User: The target is a bacterial nucleotidyltransferase domain-containing protein: MDKQQAINLVRRYADVIRGQFPVRKVVLFGSYAHDTAHEYSDIDVAVLVEHIEGDLLDLEATLFRLGRGVDYRIEPVLREEGHDPSGLTAEILRTGHVVYSAV

The starting binder is a nanobody: QVQLVESGGGLVQAGGSLRLACIASGRTSSILAMAWFRQAPGKEREFVAAIYLLTGFTYYGESVKGRFTISRDNAKNTVYLQMNRLKPEDTAVYFCAAATGPVGLGYLESEFDFWGQGTQVTVSS

Predicted starting complex, target first:
Amino acid sequence: MDKQQAINLVRRYADVIRGQFPVRKVVLFGSYAHDTAHEYSDIDVAVLVEHIEGDLLDLEATLFRLGRGVDYRIEPVLREEGHDPSGLTAEILRTGHVVYSAV
Amino acid sequence: QVQLVESGGGLVQAGGSLRLACIASGRTSSILAMAWFRQAPGKEREFVAAIYLLTGFTYYGESVKGRFTISRDNAKNTVYLQMNRLKPEDTAVYFCAAATGPVGLGYLESEFDFWGQGTQVTVSS
Repeated sequence: MDKQQAINLVRRYADVIRGQFPVRKVVLFGSYAHDTAHEYSDIDVAVLVEHIEGDLLDLEATLFRLGRGVDYRIEPVLREEGHDPSGLTAEILRTGHVVYSAV
Repeated sequence: QVQLVESGGGLVQAGGSLRLACIASGRTSSILAMAWFRQAPGKEREFVAAIYLLTGFTYYGESVKGRFTISRDNAKNTVYLQMNRLKPEDTAVYFCAAATGPVGLGYLESEFDFWGQGTQVTVSS
């Protein structure tokens, strides 16, 4: 699978999750964003919301289940856009490919 | 295929509280998100609050943030709006709405497929 095919799958994924999460951004990162992917690589996806409410593990499990309906390789993480003490979300935004952004 | 019925509206003094309810019936398994909108006389309909039924995420209009709380009881197919510290400018008809597809963070009226008849809230000064 090439990078453009991964981007297209992540766009479909973004449409699915917007029915369940107040999505700010969806970002392709990891090996597909860096053009280092191989045939068994996961499709790493960051889902950004303004605030995380509830149990993070349950919410990420929901994101994972929604991804199975699109492509089994989708590996989502849920992040807060405005609260990033580790700097991980900023790094994902700087190096990743933004597939969806709310206006 | 989905019917929404609001209740709980009425007259209340400024600083008071009201709790609105919206009961959904019909094909309720198709509903992804529910929201409250309001319309004051002579004004356009304004988004108030939304809740995503599967995840429980909430989102609030700027004018009500911190004063209003949207919540759900999925077993009863009901969404609530707790309105605290009410002001005369909260006077409006409050409408319940349901979306069966994705919604943006603008929460546009066109993104909601089903609407209730509305319930009047009047806040006296």

Where do they meet?

Reply: All structures and binding effects here are computed, not measured. Numbering runs sequentially along each chain, with no antibody scheme.

The site centers on the target's Arg18, Gly19 and Gln20, at the end of a helix, and the loop residues Phe21 and Pro22 that follow. The nanobody's CDR2 covers much of this stretch and extends to the target's Ile52, Glu53 and Leu59. CDR1 touches Gly19, while CDR3 reaches from Arg18 to Arg24 and Ala102. Changes are always in the binder, and the residues they contact are the target's.

User: What does Tyr52→Gly do? This CDR2 tyrosine lies against Gly19, Gln20, Phe21 and Pro22.

Reply: Predicted affinity decreases sharply, and no reliable binding pose emerges. Glycine has no side chain, so it probably leaves the center of the site uncovered. The starting design remains the running best.

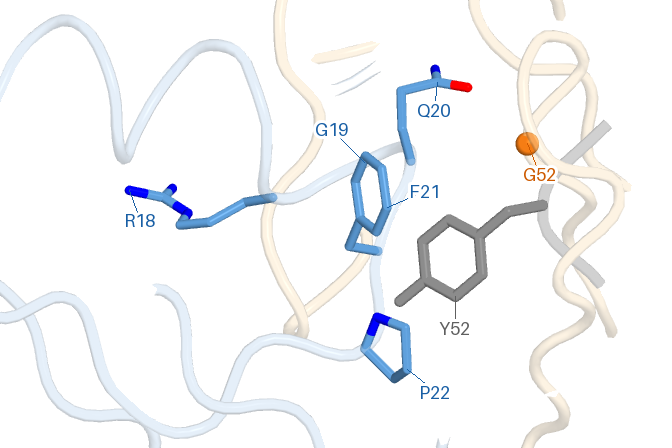
Tyr52→Gly beside the target's Arg18 to Pro22, with the old side chain gray, the new one orange and target residues blue. Each close-up shows one of several predicted models, with close polar atoms joined by dashes; the description keeps to bonds found in a majority of the models.

User: What about Tyr59→Ala with Leu108→Glu? Tyr59 in CDR2 grazes Glu50, and Leu108 in CDR3 has no lasting contact.

Reply: This design ranks higher and becomes the running best, so both changes carry forward. Neither new residue steadily touches the target, so the contacts offer no explanation, and neither change can be credited alone.

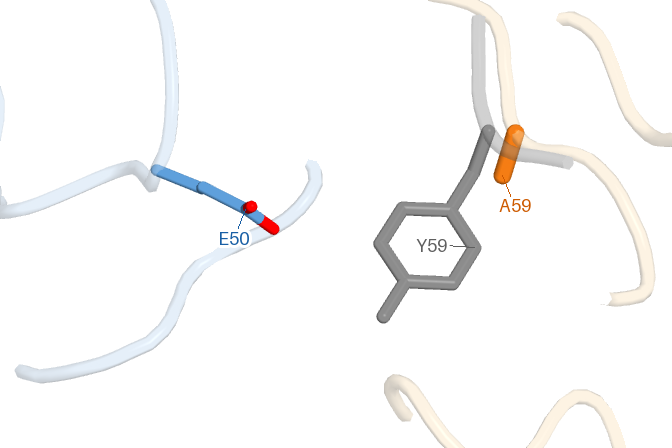
Tyr59→Ala near the target's Glu50.

User: How about Leu54→Ile with Leu105→Tyr? Leu54 in CDR2 rests on Gln20, and Leu105 in CDR3 on Pro22, Val23, Arg24 and Ala102.

Reply: The pair is expected to make a much weaker binder, with no dependable pose. Tyrosine may be too bulky for leucine's place, or isoleucine's branch near the backbone may fit poorly; this design cannot separate them.

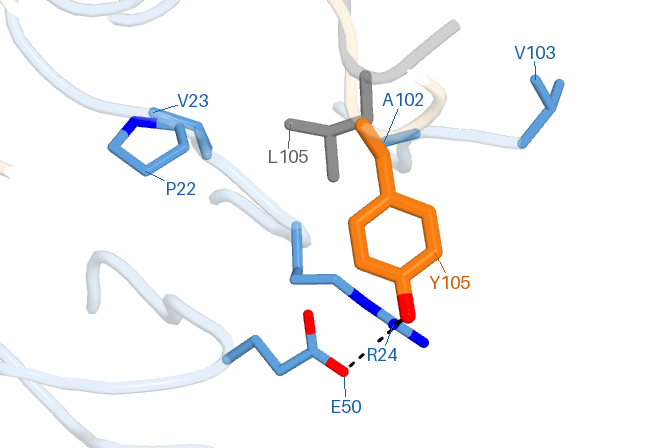
Leu105→Tyr among the target's Pro22, Val23, Arg24 and Ala102.

User: Phe57 in CDR2 touches Phe21, Pro22, Ile52, Glu53 and Leu59. What happens with Phe57→Arg?

Reply: It ranks far lower, and the complex cannot be modelled with confidence. Although Glu53 offers an opposite charge, the patch is mostly hydrophobic, and burying arginine there is probably costly.

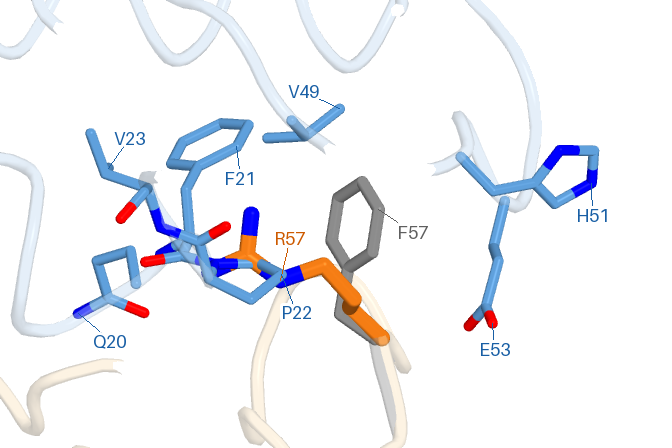
Phe57→Arg laid onto the earlier design's pose, near the target's Phe21, Pro22 and Glu53.

User: And Tyr52→Trp with Leu54→Val, where the tyrosine spans Gly19 to Pro22 and the leucine meets Gln20?

Reply: Together they are predicted to weaken binding. Val54 still reaches Gln20, while Trp52 keeps Gln20, Phe21 and Pro22 but loses Gly19. The larger ring may sit less snugly, though valine could also contribute.

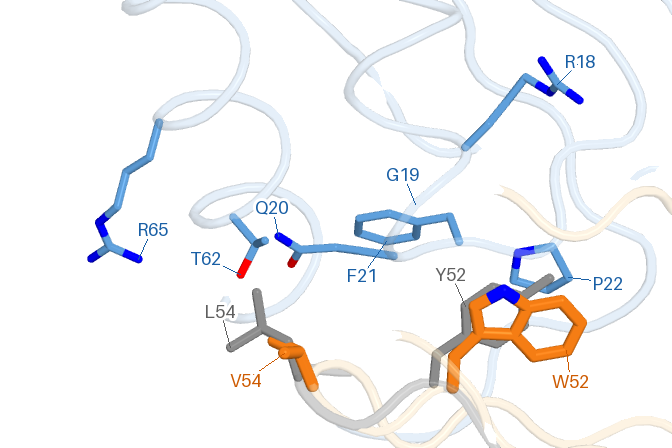
Tyr52→Trp and Leu54→Val beside the target's Gly19 to Pro22.

User: What does Phe57→Trp do in the patch formed by Phe21, Pro22, Ile52, Glu53 and Leu59?

Reply: Predicted affinity decreases greatly. Tryptophan keeps those contacts and adds Val49 and His51, but the binder's Thr58 loses its backbone hydrogen bond to Glu53. The extra bulk may push that strand of CDR2 out of place, so touching more of the target need not mean fitting it better.

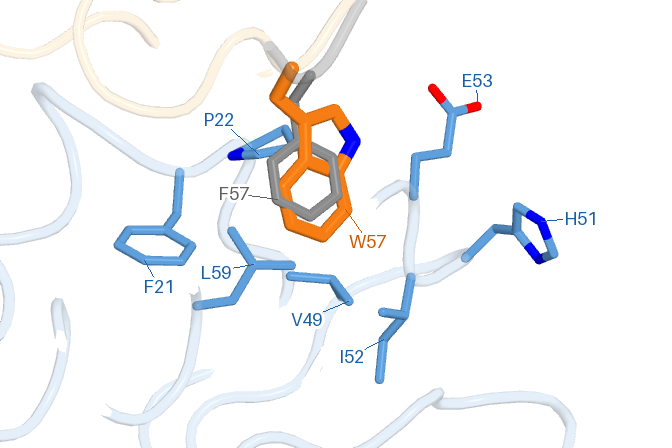
Phe57→Trp among the target's Phe21, Pro22, Val49, His51, Ile52, Glu53 and Leu59.

User: Glu111 in CDR3 has no persistent contact with the target. How does Glu111→Asp fare?

Reply: It is expected to be a stronger binder and becomes the running best. Aspartate keeps the negative charge on a shorter side chain and makes no steady contact either, so the interface does not account for the gain.

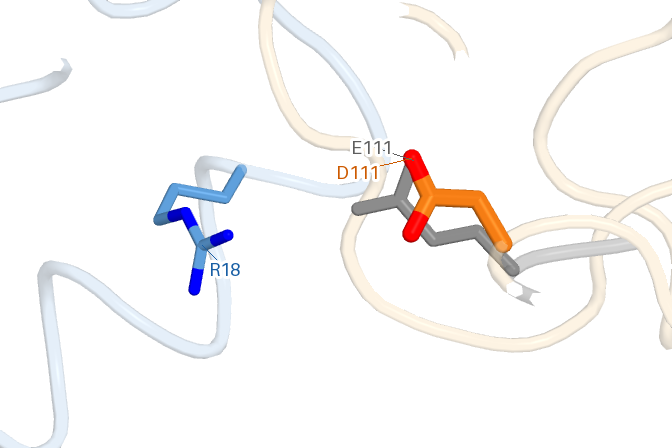
Glu111→Asp, shown with the target's Arg18.

User: What about Leu105→Met, where leucine sits against Pro22, Val23, Arg24 and Ala102?

Reply: The design ranks much lower. Methionine holds Pro22 and Ala102 but loses Val23 and Arg24. Both side chains are hydrophobic, so leucine's branched shape probably fills this spot better than a flexible, unbranched chain.

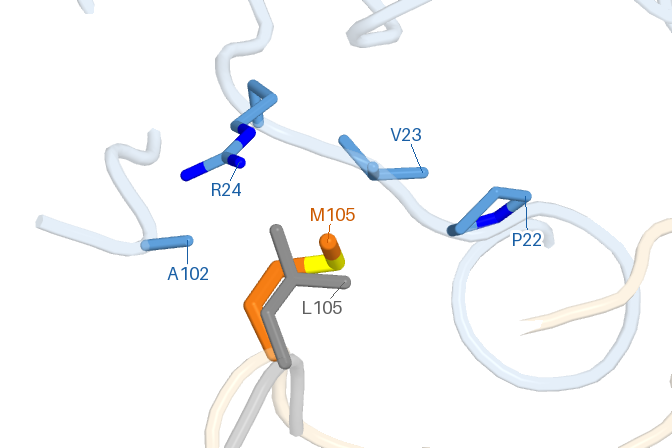
Leu105→Met beside the target's Pro22, Val23, Arg24 and Ala102.

User: Consider Tyr52→Ala with Tyr107→Phe. Tyr52 covers Gly19 to Pro22, while Tyr107 in CDR3 only brushes Pro22.

Reply: These are predicted to weaken binding severely, leaving no trustworthy pose. Losing the ring at 52 is the likelier cause, given the glycine result, but the change at 107 is not tested alone.

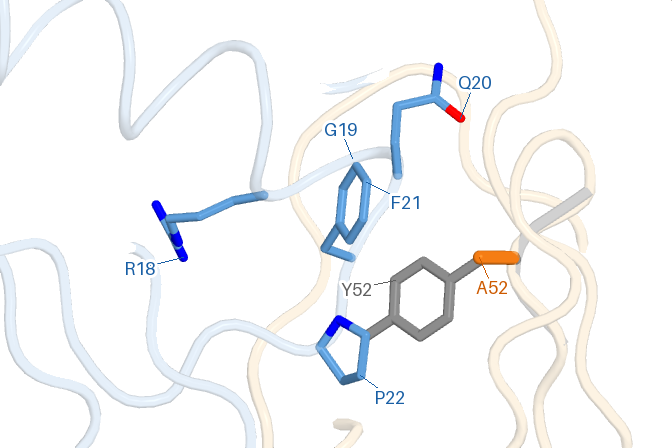
Tyr52→Ala laid onto the earlier design's pose, beside the target's Arg18 to Pro22.

User: In the running best, Phe57 touches Phe21, Pro22, Val49, Ile52, Glu53 and Leu59. What does Phe57→Met give?

Reply: It ranks lower, though by less than arginine or tryptophan. Methionine retains Phe21, Pro22, Glu53 and Leu59 but misses Val49 and Ile52. It seems to suit the oily surface without filling it as a flat ring does.

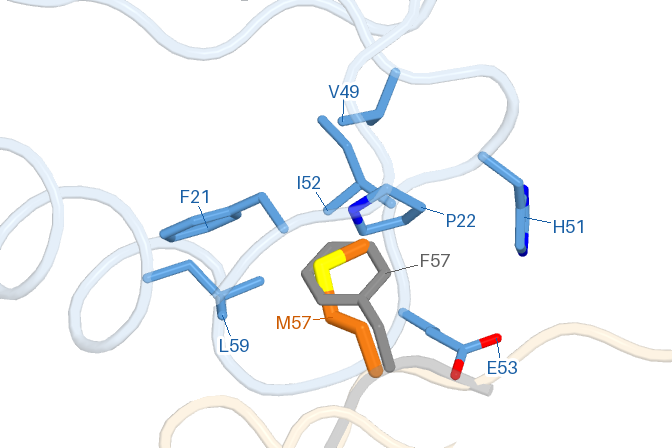
Phe57→Met among the target's Phe21, Pro22, Val49, Ile52, Glu53 and Leu59.

User: Gly104 in CDR3 makes only glancing contact with Arg18. What about Gly104→Asn?

Reply: Predicted affinity increases, and this design becomes the running best. Asn104 forms a hydrogen bond with Arg18. Asparagine's amide oxygen is a good acceptor for arginine's donors, and the added polar contact plausibly explains the gain.

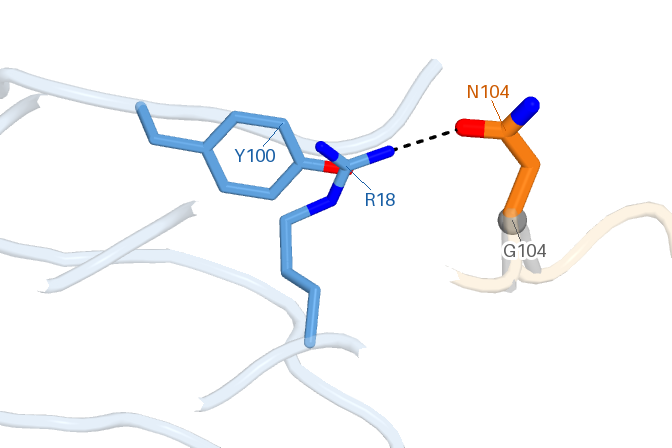
Gly104→Asn near the target's Arg18 and Tyr100.

User: And Leu54→Asn with Pro102→Trp? Leu54 now touches Gln20 and Thr62, and the binder's Pro102 in CDR3 leans on Arg18.

Reply: The result is expected to be a far weaker binder, and its pose is uncertain. Asparagine gives up a nonpolar contact, while tryptophan replaces a small, rigid residue with a bulky one that may crowd the target's helix. Either could be responsible.

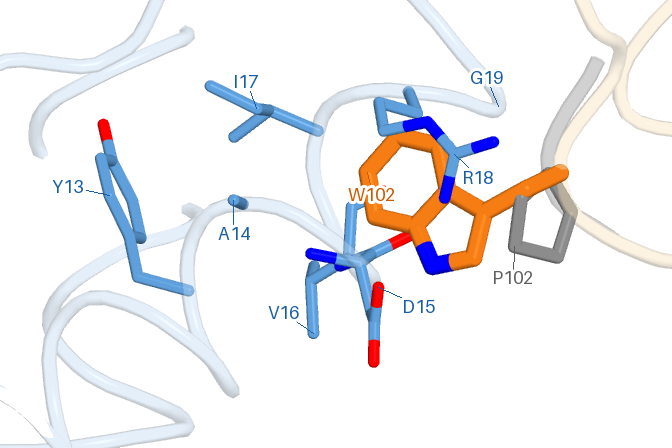
Pro102→Trp laid onto the earlier design's pose, beside the target's Asp15, Arg18 and Gly19.

User: What does Tyr52→Trp do alone, replacing the ring that spans Gly19 to Pro22?

Reply: It ranks lower. Trp52 again keeps Gln20, Phe21 and Pro22 and loses Gly19. Elsewhere, the binder's Phe57 gains Val49 and its Thr58 gains a hydrogen bond to Glu53. However, its Leu54 leaves Thr62, its Leu105 leaves Val23, and its Val103 loses a backbone hydrogen bond with Arg18. The larger ring appears to shift the binder across the site.

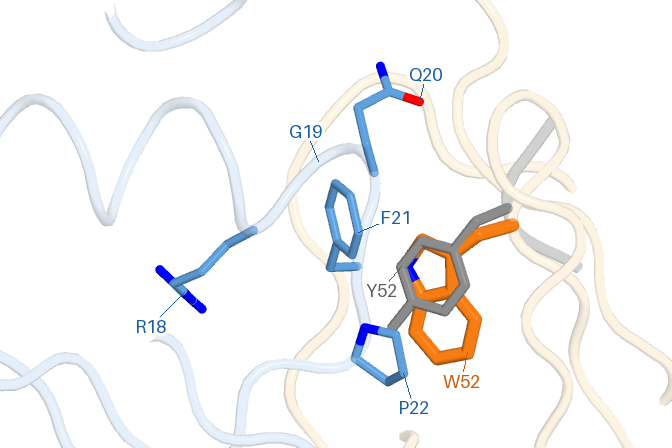
Tyr52→Trp beside the target's Arg18 to Pro22.

User: How about Phe57→Ile, with the ring currently against Phe21, Pro22, Ile52, Glu53 and Leu59?

Reply: This is predicted to weaken binding substantially. Isoleucine reaches only Phe21 and Pro22, probably because it is too short to span the patch.

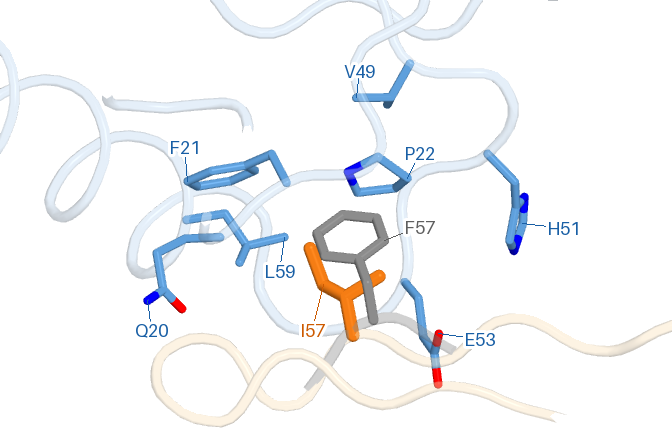
Phe57→Ile near the target's Phe21, Pro22, Glu53 and Leu59.

User: Thr55 in CDR2 hydrogen bonds to the backbone of Gln20 and nestles against Gln20, Phe21 and Leu59. What does Thr55→Asn do?

Reply: It ranks far lower. Asparagine keeps the hydrogen bond and the contacts with Phe21 and Leu59, but it no longer packs against Gln20, and the binder's Leu54 loses Thr62. The bond alone is evidently not enough; threonine's compact shape and methyl group probably matter too.

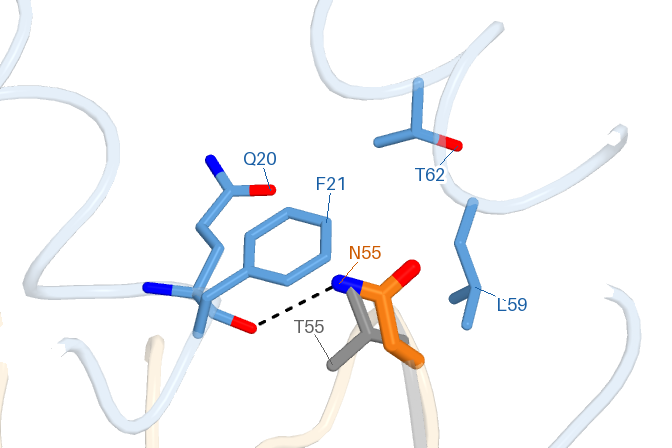
Thr55→Asn among the target's Gln20, Phe21, Leu59 and Thr62.

User: Leu32 in CDR1 touches Gly19. What about Leu32→Val?

Reply: Predicted affinity is essentially unchanged, so the running best keeps leucine. Valine touches both Gly19 and Gln20, and this spot seems to tolerate a smaller side chain.

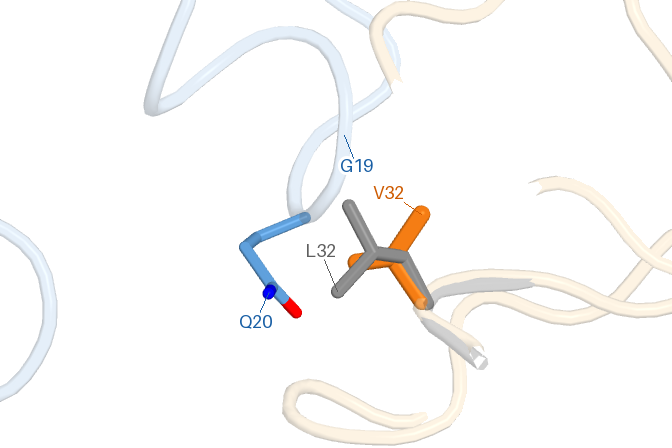
Leu32→Val beside the target's Gly19 and Gln20.

User: And Leu32→Asn with Asn104→Gly? Leu32 meets Gly19, and Asn104 hydrogen bonds to Arg18.

Reply: The design ranks about level with the running best and is not carried forward. Asn32 touches Gly19 and Gln20 and hydrogen bonds to Gln20, while Gly104 merely skims Arg18. One hydrogen bond may compensate for the other, though Asn32 is not tested alone.

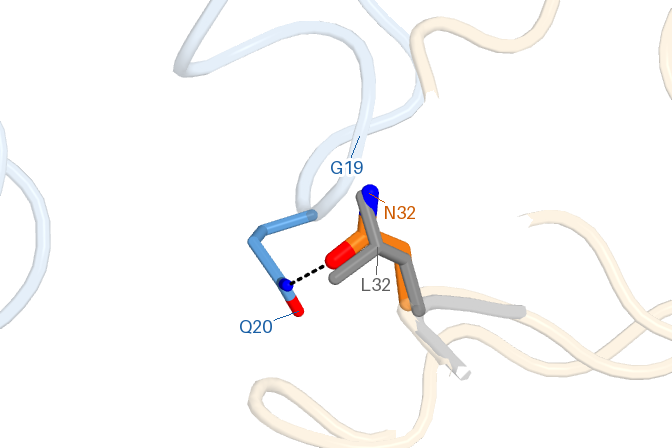
Leu32→Asn beside the target's Gly19 and Gln20.

User: What happens with Phe57→Leu, at the position contacting Phe21, Pro22, Ile52, Glu53 and Leu59?

Reply: It is expected to be a much weaker binder. Leucine keeps those contacts except Ile52, while the binder's Thr58 gains a hydrogen bond to Glu53 and its Leu105 picks up Glu50. The ring's shape and reach seem to matter, but the contacts do not show why leucine fares worse than methionine, which touches the same residues.

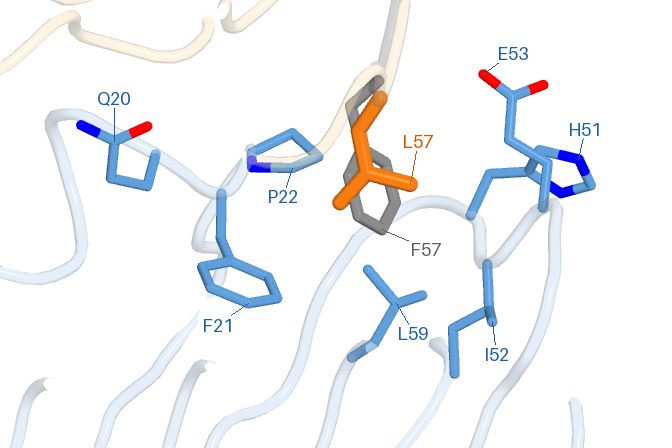
Phe57→Leu among the target's Phe21, Pro22, Ile52, Glu53 and Leu59.

User: And Tyr52→Phe, on the stretch from Gly19 to Pro22?

Reply: Predicted affinity decreases. Phenylalanine touches the same residues, so the missing hydroxyl seems to contribute something, although no hydrogen bond to the target appears for it.

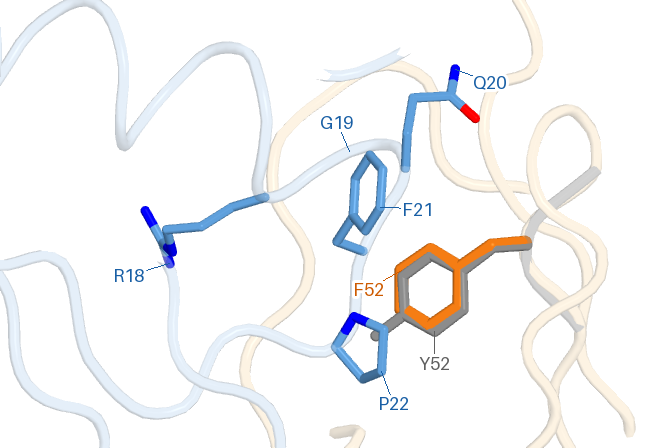
Tyr52→Phe beside the target's Arg18 to Pro22.

User: Which design is best overall?

Reply: The one carrying Tyr59→Ala, Leu108→Glu, Glu111→Asp and Gly104→Asn. It ranks far higher than the start, and its interface is predicted with confidence.

Its sequence is: QVQLVESGGGLVQAGGSLRLACIASGRTSSILAMAWFRQAPGKEREFVAAIYLLTGFTAYGESVKGRFTISRDNAKNTVYLQMNRLKPEDTAVYFCAAATGPVNLGYEESDFDFWGQGTQVTVSS

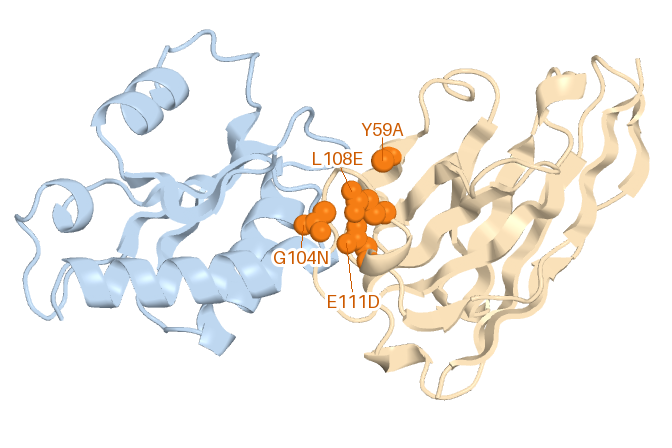
The whole final complex, with the target pale blue, the binder pale orange and the side chains that differ from the start as orange spheres.

User: What does this target want from a binder?

Reply: The predictions favor a closely fitted CDR2. They prefer tyrosine at binder position 52, over the target's Gly19 to Pro22, and threonine at 55, both packing against Gln20 and hydrogen bonding to its backbone. At 57 they prefer phenylalanine, spanning the patch of Phe21, Pro22, Ile52 and Leu59, with the backbone of the binder's Thr58 bonded to Glu53.

In CDR3, they favor leucine at 105, against the target's Pro22 to Arg24 and Ala102, and asparagine at 104 as a partner for Arg18, which also bonds to the backbone of the binder's Val103. The binder's Leu54 and Pro102 are sensible to keep, though they are only changed in pairs. Position 32 looks tolerant, and Ala59 with Glu108, along with Asp111, is favored for reasons the contacts leave open.

The predictions argue against removing or enlarging the rings at 52 and 57, placing a charge at 57, or assuming that a similar hydrophobic side chain will do at 57 or 105. At the center of this site, shape appears to count as much as chemistry.